# Nanobody substitutions at a helix, loop and strand of FabG

A binder at this site on FabG, the bacterial 3-oxoacyl-[acyl-carrier-protein] reductase, faced an awkward chemical problem. The surface ran from an acidic helix through a loop of glycines and threonines into an alanine-rich strand. Small residues like these offer little to grip, while carboxylates and backbone groups are costly to pull out of water unless they find new partners.

Target sequence: MRIRFDGITVAVAGAGHGFGRRIAHDFDGLGARVFACDLSVEELEDTATGTGIAAEAFDLTAPGAARGWITRVEEASGGPVGVLVCNAGGVRGQVMHPLEEVPEADWHALFDINLHAAFNLCAAVAPGMKRAGTGRIVTVSSSAGLRASLTGIQAYCAAKHGLVGLTRQLCHELGPHGITVNSVAPGFAPTNPASIAQFESYGSEGRKALLDGIALRRLGTAQDIANAVLFFASPLASWISGEVLSVNGGR

Starting nanobody (VHH): QVQLAESGGGLVQAGGSLRLSCAASGRTLSVKPDGWFRQAPGKERDFVAGIRLSGGSTYYADSVKGRFTITRDNYKNTLYLQMDSLKPEDTAVYYCKGLLYTSSGTLPGNVWGQGTLVTVSS

All structures and binding changes here were computed from predicted interfaces, not measured. Numbering runs sequentially along each chain rather than following an antibody scheme. Each mutant was compared with the parent sequence, meaning the best design up to that point.

In the starting model, the binder's CDR3 ran along the target strand at A55 and A57 and also reached the loop and helix. CDR1 and CDR2 met the target around E45, D46, T49 and G50.

## N110→L

As a result of N110→L in CDR3, predicted affinity decreased sharply. The asparagine had hydrogen-bonded to the backbone of target I53, and the mutant could not be placed reliably on FabG. Leucine is similar in size but has no polar group, so the missing amide was a plausible cause.

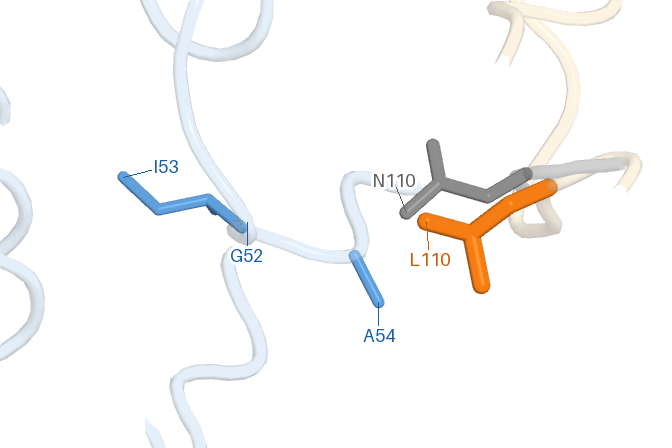
N110→L is laid onto the parent's pose, with the old side chain in gray, the new one in orange and target G52, I53 and A54 in blue. The close-ups each come from a single predicted structure, whose polar contacts are dashed; a bond that most other predictions lack is treated as absent in the text.

## G109→V

The G109→V mutant lost much of its predicted affinity. This CDR3 glycine had made a backbone-to-backbone hydrogen bond with target A55, whereas valine gave no dependable binding arrangement. The pairing may have required the close approach or backbone angles that glycine allows.

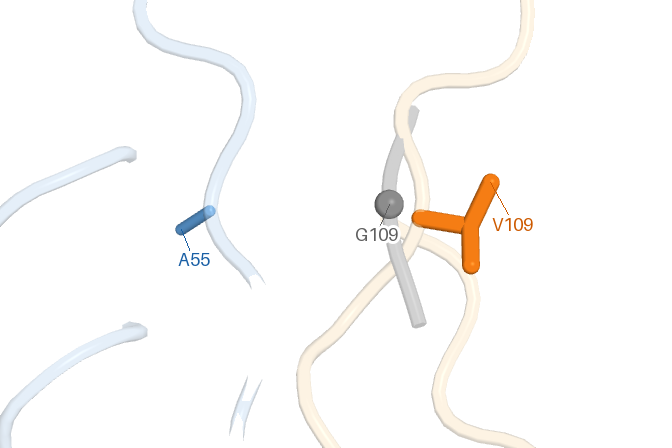
G109→V is overlaid on the parent's pose beside target A55.

## K97→P

When the binder took on K97→P, its modelled engagement was severely impaired. K97 in CDR3 had hydrogen-bonded to the backbone of target A48 and T51, where the helix gives way to the loop. No convincing complex emerged with proline, which cannot donate those bonds and may also have distorted the binder's backbone.

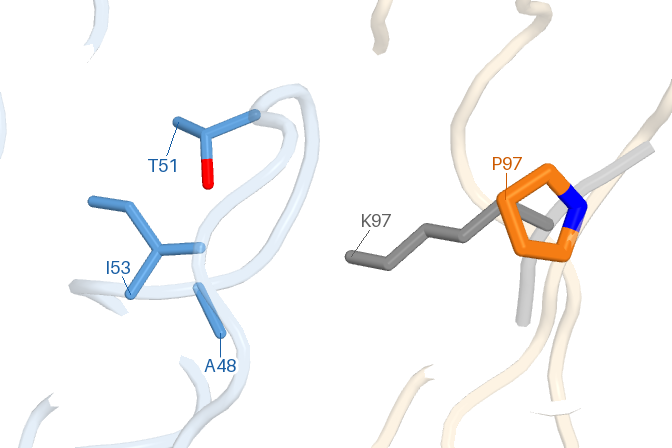
K97→P is superimposed on the parent's pose near target A48, T51 and I53.

## P108→I

With P108→I in CDR3, computed affinity increased greatly, and this mutant became the parent sequence. Both residues only grazed target A55 and E56, so local contacts did not explain the gain.

Elsewhere, binder R52 gained a salt bridge with target D46, binder N110 added a hydrogen bond to the backbone of target G52, and binder E44 met target D6. Binder L53 and L99 lost their packing against target T49. Removing proline's ring between the strand-pairing residues L107 and G109 may have let CDR3 settle more favorably.

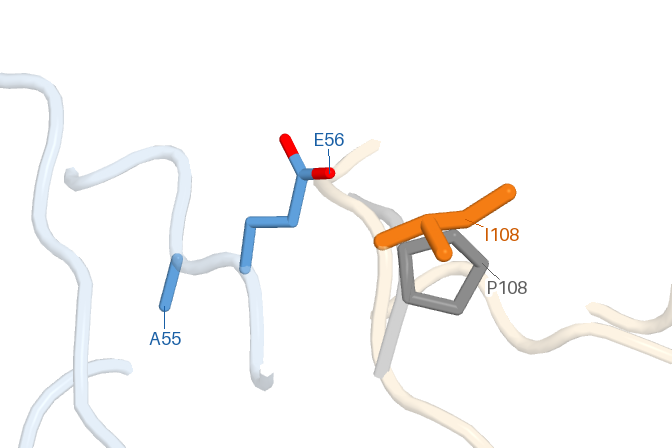
P108→I is shown beside target A55 and E56.

## G50→Y

The G50→Y mutant kept roughly the same predicted affinity and was not carried forward. The binder's CDR2 glycine had hardly reached target G50, while tyrosine lay against both T49 and G50 of the target. Binder D34 also gained a hydrogen bond to target T49, but binder F37 and E44 lost contact with target G52 and D6, respectively. The gains and losses may have cancelled.

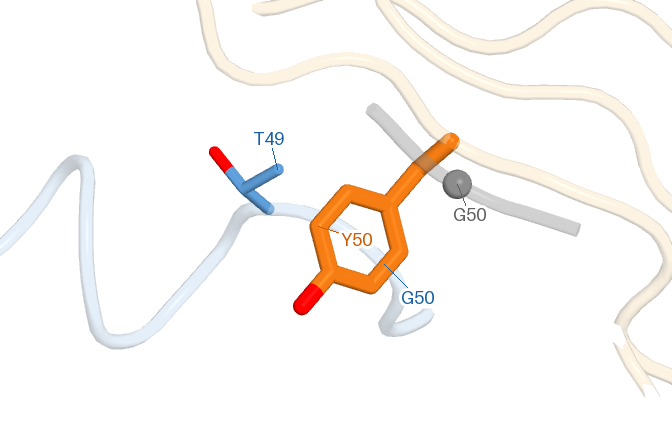
Binder G50→Y is shown with target T49 and G50.

## N110→V

Once the binder carried N110→V, its predicted engagement was impaired. In the parent sequence, N110 hydrogen-bonded to the backbone of target G52 and I53 and rested against target A54. Valine kept only the packing, and a new contact between binder Y59 and target T49 did not make up the difference. This again pointed to the amide as the useful feature.

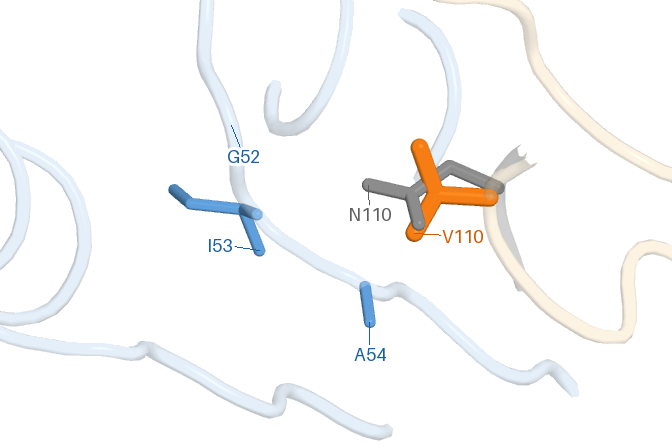
N110→V appears next to target G52, I53 and A54.

## N110→E

As a result of N110→E, modelled affinity fell steeply. Glutamate still touched target A54 but made neither hydrogen bond, and binder E44 and W112 lost their respective contacts with target D6 and G52. Like leucine and valine, glutamate has no side-chain donor to offer a backbone carbonyl. Its negative charge probably added a further penalty near those oxygens.

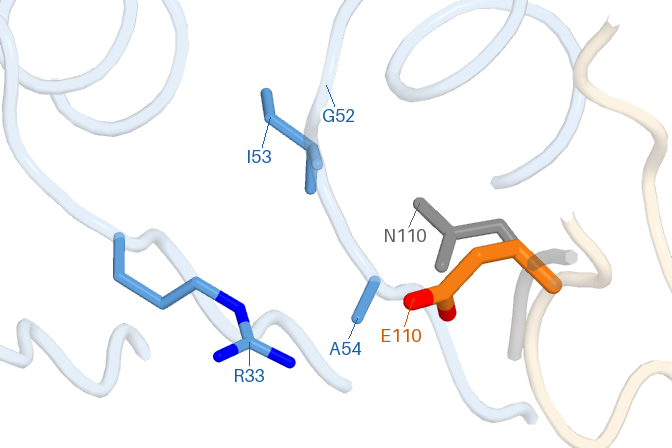
N110→E is drawn among target R33, G52, I53 and A54.

## T106→Y

The T106→Y mutant lost predicted affinity. Threonine at this CDR3 position only skimmed target V41 and A57, and the larger ring did no more. Binder F37 shifted from target G52 to G50 and binder Y59 reached target T49, while binder L107 and E44 lost target V41 and D6, respectively. The tyrosine seemed to disturb the fit without adding packing of its own.

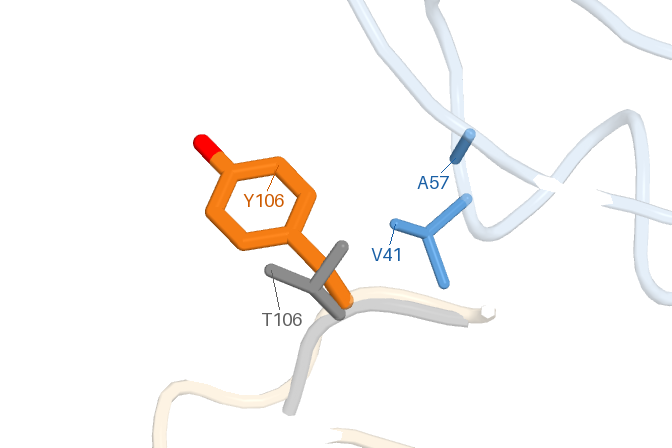
T106→Y is shown near target V41 and A57.

## G109→W

With G109→W in place, engagement was predicted to be badly impaired. The parent's backbone bond to target A55 gave way to a complex too uncertain to interpret. Valine and tryptophan differ greatly in shape, so their shared result suggested little room for a side chain here.

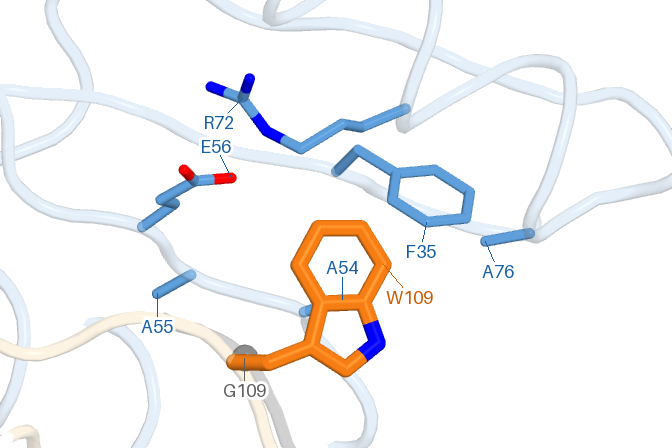
G109→W is drawn with target F35, A54, A55, E56, R72 and A76.

## D34→I

After D34→I in CDR1, computed affinity held, and the parent sequence stayed unchanged. Aspartate had only brushed target A48, T49 and G50 in the parent, and isoleucine brushed the first two. The charge therefore appeared dispensable.

Binder N110 lost both bonds to the target loop, while binder K97 gained one to the backbone of target I53, perhaps in compensation. Binder L53 and Y59 picked up packing with target E45 and T49, respectively, and binder E44 left target D6.

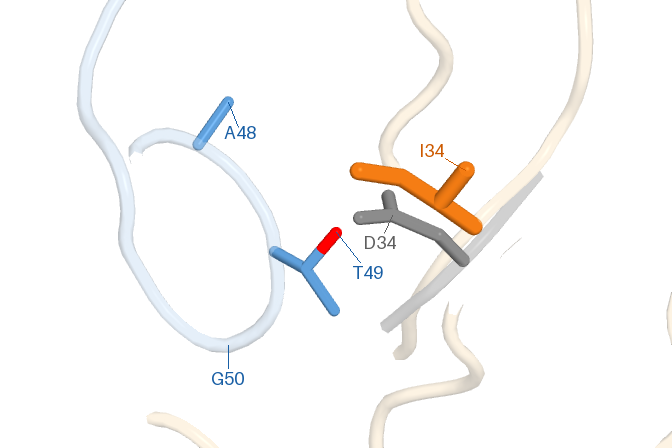
D34→I appears beside target A48, T49 and G50.

## Y101→L

The Y101→L mutant lost a great deal of predicted affinity. This CDR3 tyrosine had both lain against target E45 and hydrogen-bonded to it, whereas leucine made no lasting contact with FabG. Binder L53 gained packing and a backbone hydrogen bond with that same glutamate, without rescuing the design. Leucine presumably lacked both the reach and the hydroxyl to engage the helix.

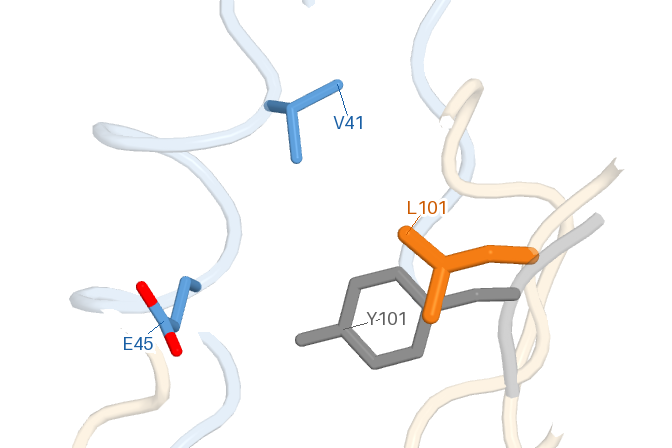
Y101→L is shown with target V41 and E45.

## D34→Y

When the binder took on D34→Y, its expected engagement was greatly impaired. Aspartate had sat lightly against target A48, T49 and G50, and with tyrosine no trustworthy placement was found. Since isoleucine had been tolerated, crowding by the large ring was a likelier cause than the loss of charge.

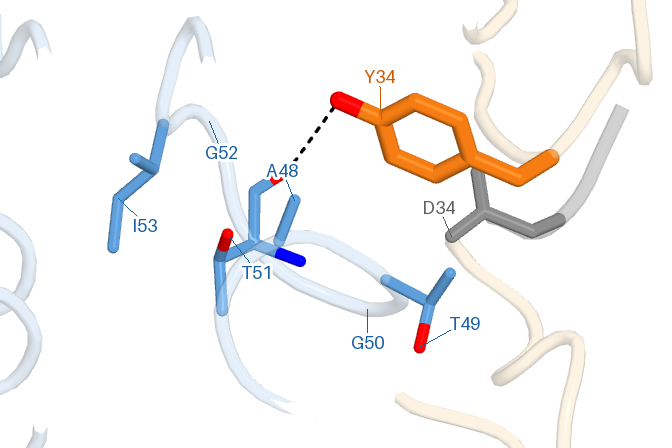
D34→Y is drawn alongside target A48, T49, G50, T51, G52 and I53.

## D34→P

With D34→P, predicted affinity held about level, and the substitution was not kept. Of aspartate's light contacts, proline retained only the one with target T49. Binder L53 gained packing with target E45, and binder K97 bonded to the backbone of target I53. Meanwhile, binder F37 and N110 lost their contacts with target G52, as did binder E44 with target D6. Position 34 seemed to accept varied chemistry as long as the residue was fairly compact.

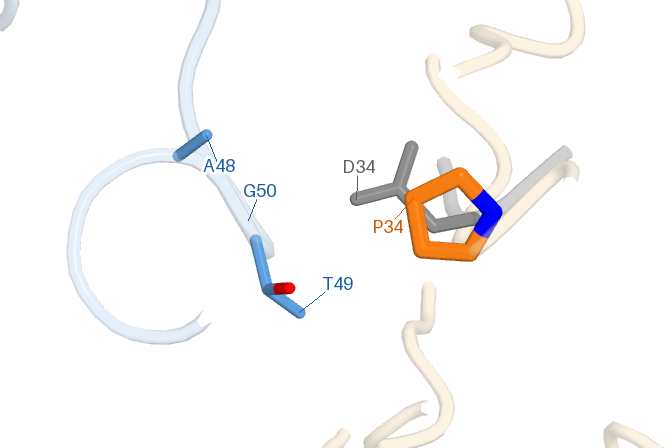
D34→P is shown near target A48, T49 and G50.

## T28→G

The T28→G mutant gained predicted affinity and became the parent sequence, with P108→I retained. Neither residue at this CDR1 position made a persistent contact with FabG, so the contacts did not explain the improvement. Glycine might have eased the loop into a more suitable shape, but that remained conjecture.

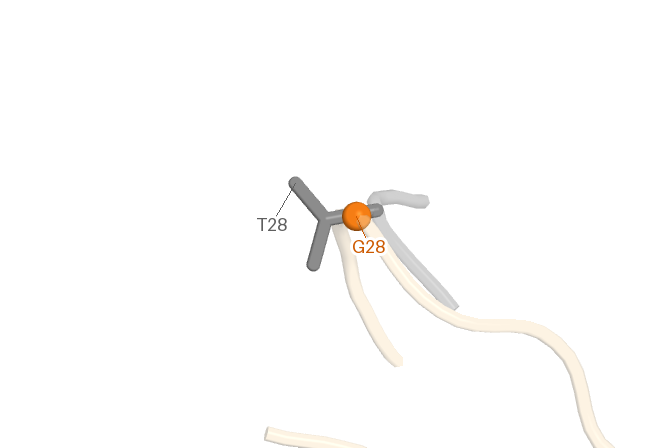
T28→G is shown with no target residue close enough to draw.

## Y101→K

Once the binder carried Y101→K, its modelled engagement was strongly impaired. Lysine formed a salt bridge with target E45 in place of tyrosine's hydrogen bond and packing, and binder L107 lost contact with target V41. An exposed salt bridge often yields little because both charges are already well hydrated. Together with the leucine mutant, this suggested that the site favored tyrosine's combination of a rigid ring and a polar tip.

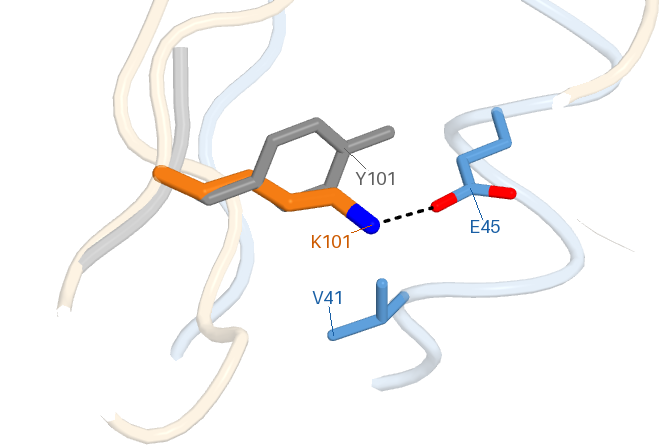
Y101→K appears beside target V41 and E45.

## K97→W

As a result of K97→W, computed affinity dropped sharply. Lysine had hydrogen-bonded to the backbone of target A48 and T51, while the tryptophan mutant found no reliable position on FabG. A bulky indole with a single donor probably could not bridge those groups. As with proline, the likely loss was a slender side chain ending in an ammonium group able to donate several bonds.

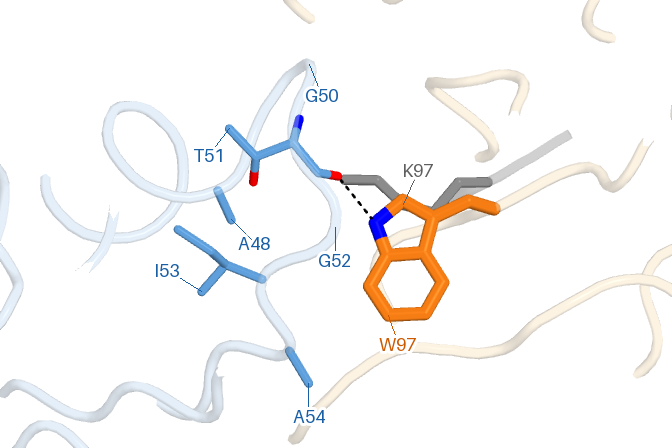
K97→W is drawn with target A48, G50, T51, G52, I53 and A54.

## S54→F

The S54→F mutant lost much of its predicted affinity. This CDR2 serine had hydrogen-bonded to target D46 in the starting model, although it made only glancing contact in the parent sequence. Phenylalanine leaned on target E45 instead. It may have screened that acidic patch from water without supplying a polar partner.

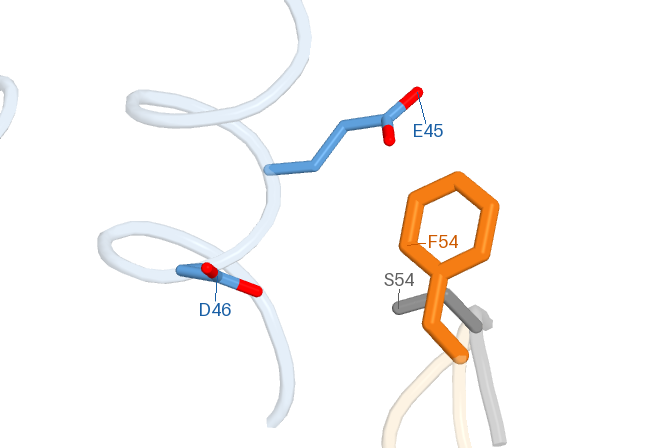
S54→F is shown beside target E45 and D46.

## T28→G + P108→I

The best design overall carried T28→G + P108→I. Its predicted binding was far better than that of the starting nanobody, and its interface was modelled with confidence.

Final sequence: QVQLAESGGGLVQAGGSLRLSCAASGRGLSVKPDGWFRQAPGKERDFVAGIRLSGGSTYYADSVKGRFTITRDNYKNTLYLQMDSLKPEDTAVYYCKGLLYTSSGTLIGNVWGQGTLVTVSS

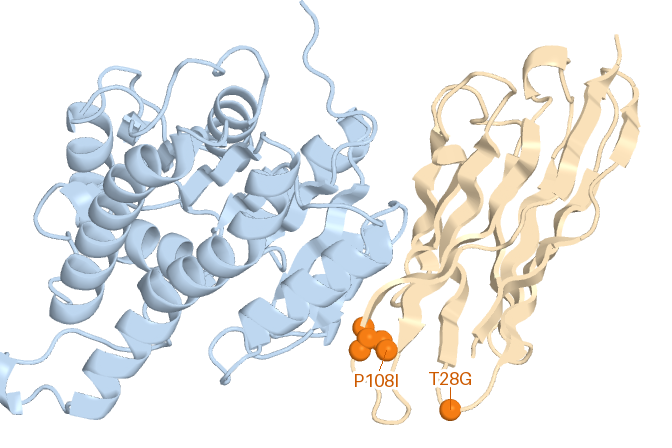
The whole complex shows FabG in pale blue and the binder in pale orange, with the substitutions T28→G + P108→I marked by orange spheres.

## What the predictions favored at this site

The predictions favored a binder that used CDR3 to satisfy the target's exposed backbone. Binder L107 and G109 paired with the target strand at A57 and A55, and the leucine also packed against target V41, L44 and A55. Position 109 appeared to need glycine. The target's helix end and loop were best served by side-chain donors, with binder K97 bonding to A48 and T51 and binder N110 to G52 and I53.

On the acidic helix, binder Y101 offered target E45 both a ring and a hydroxyl, and binder R52 formed a salt bridge with target D46. The binder's framework aromatics F37, F47 and W112 covered the target loop, although they, like R52 and L107, were never varied. Isoleucine at binder position 108 and glycine at 28 were preferred, possibly through effects on loop shape, while position 34 tolerated compact residues.

The predictions argued against removing the donors at binder positions 97 and 110, adding a side chain at 109, or trading Y101 for a simple aliphatic group or charge. Added aromatic bulk was neutral at binder position 50 and unfavorable at 34, 54, 97, 106 and 109.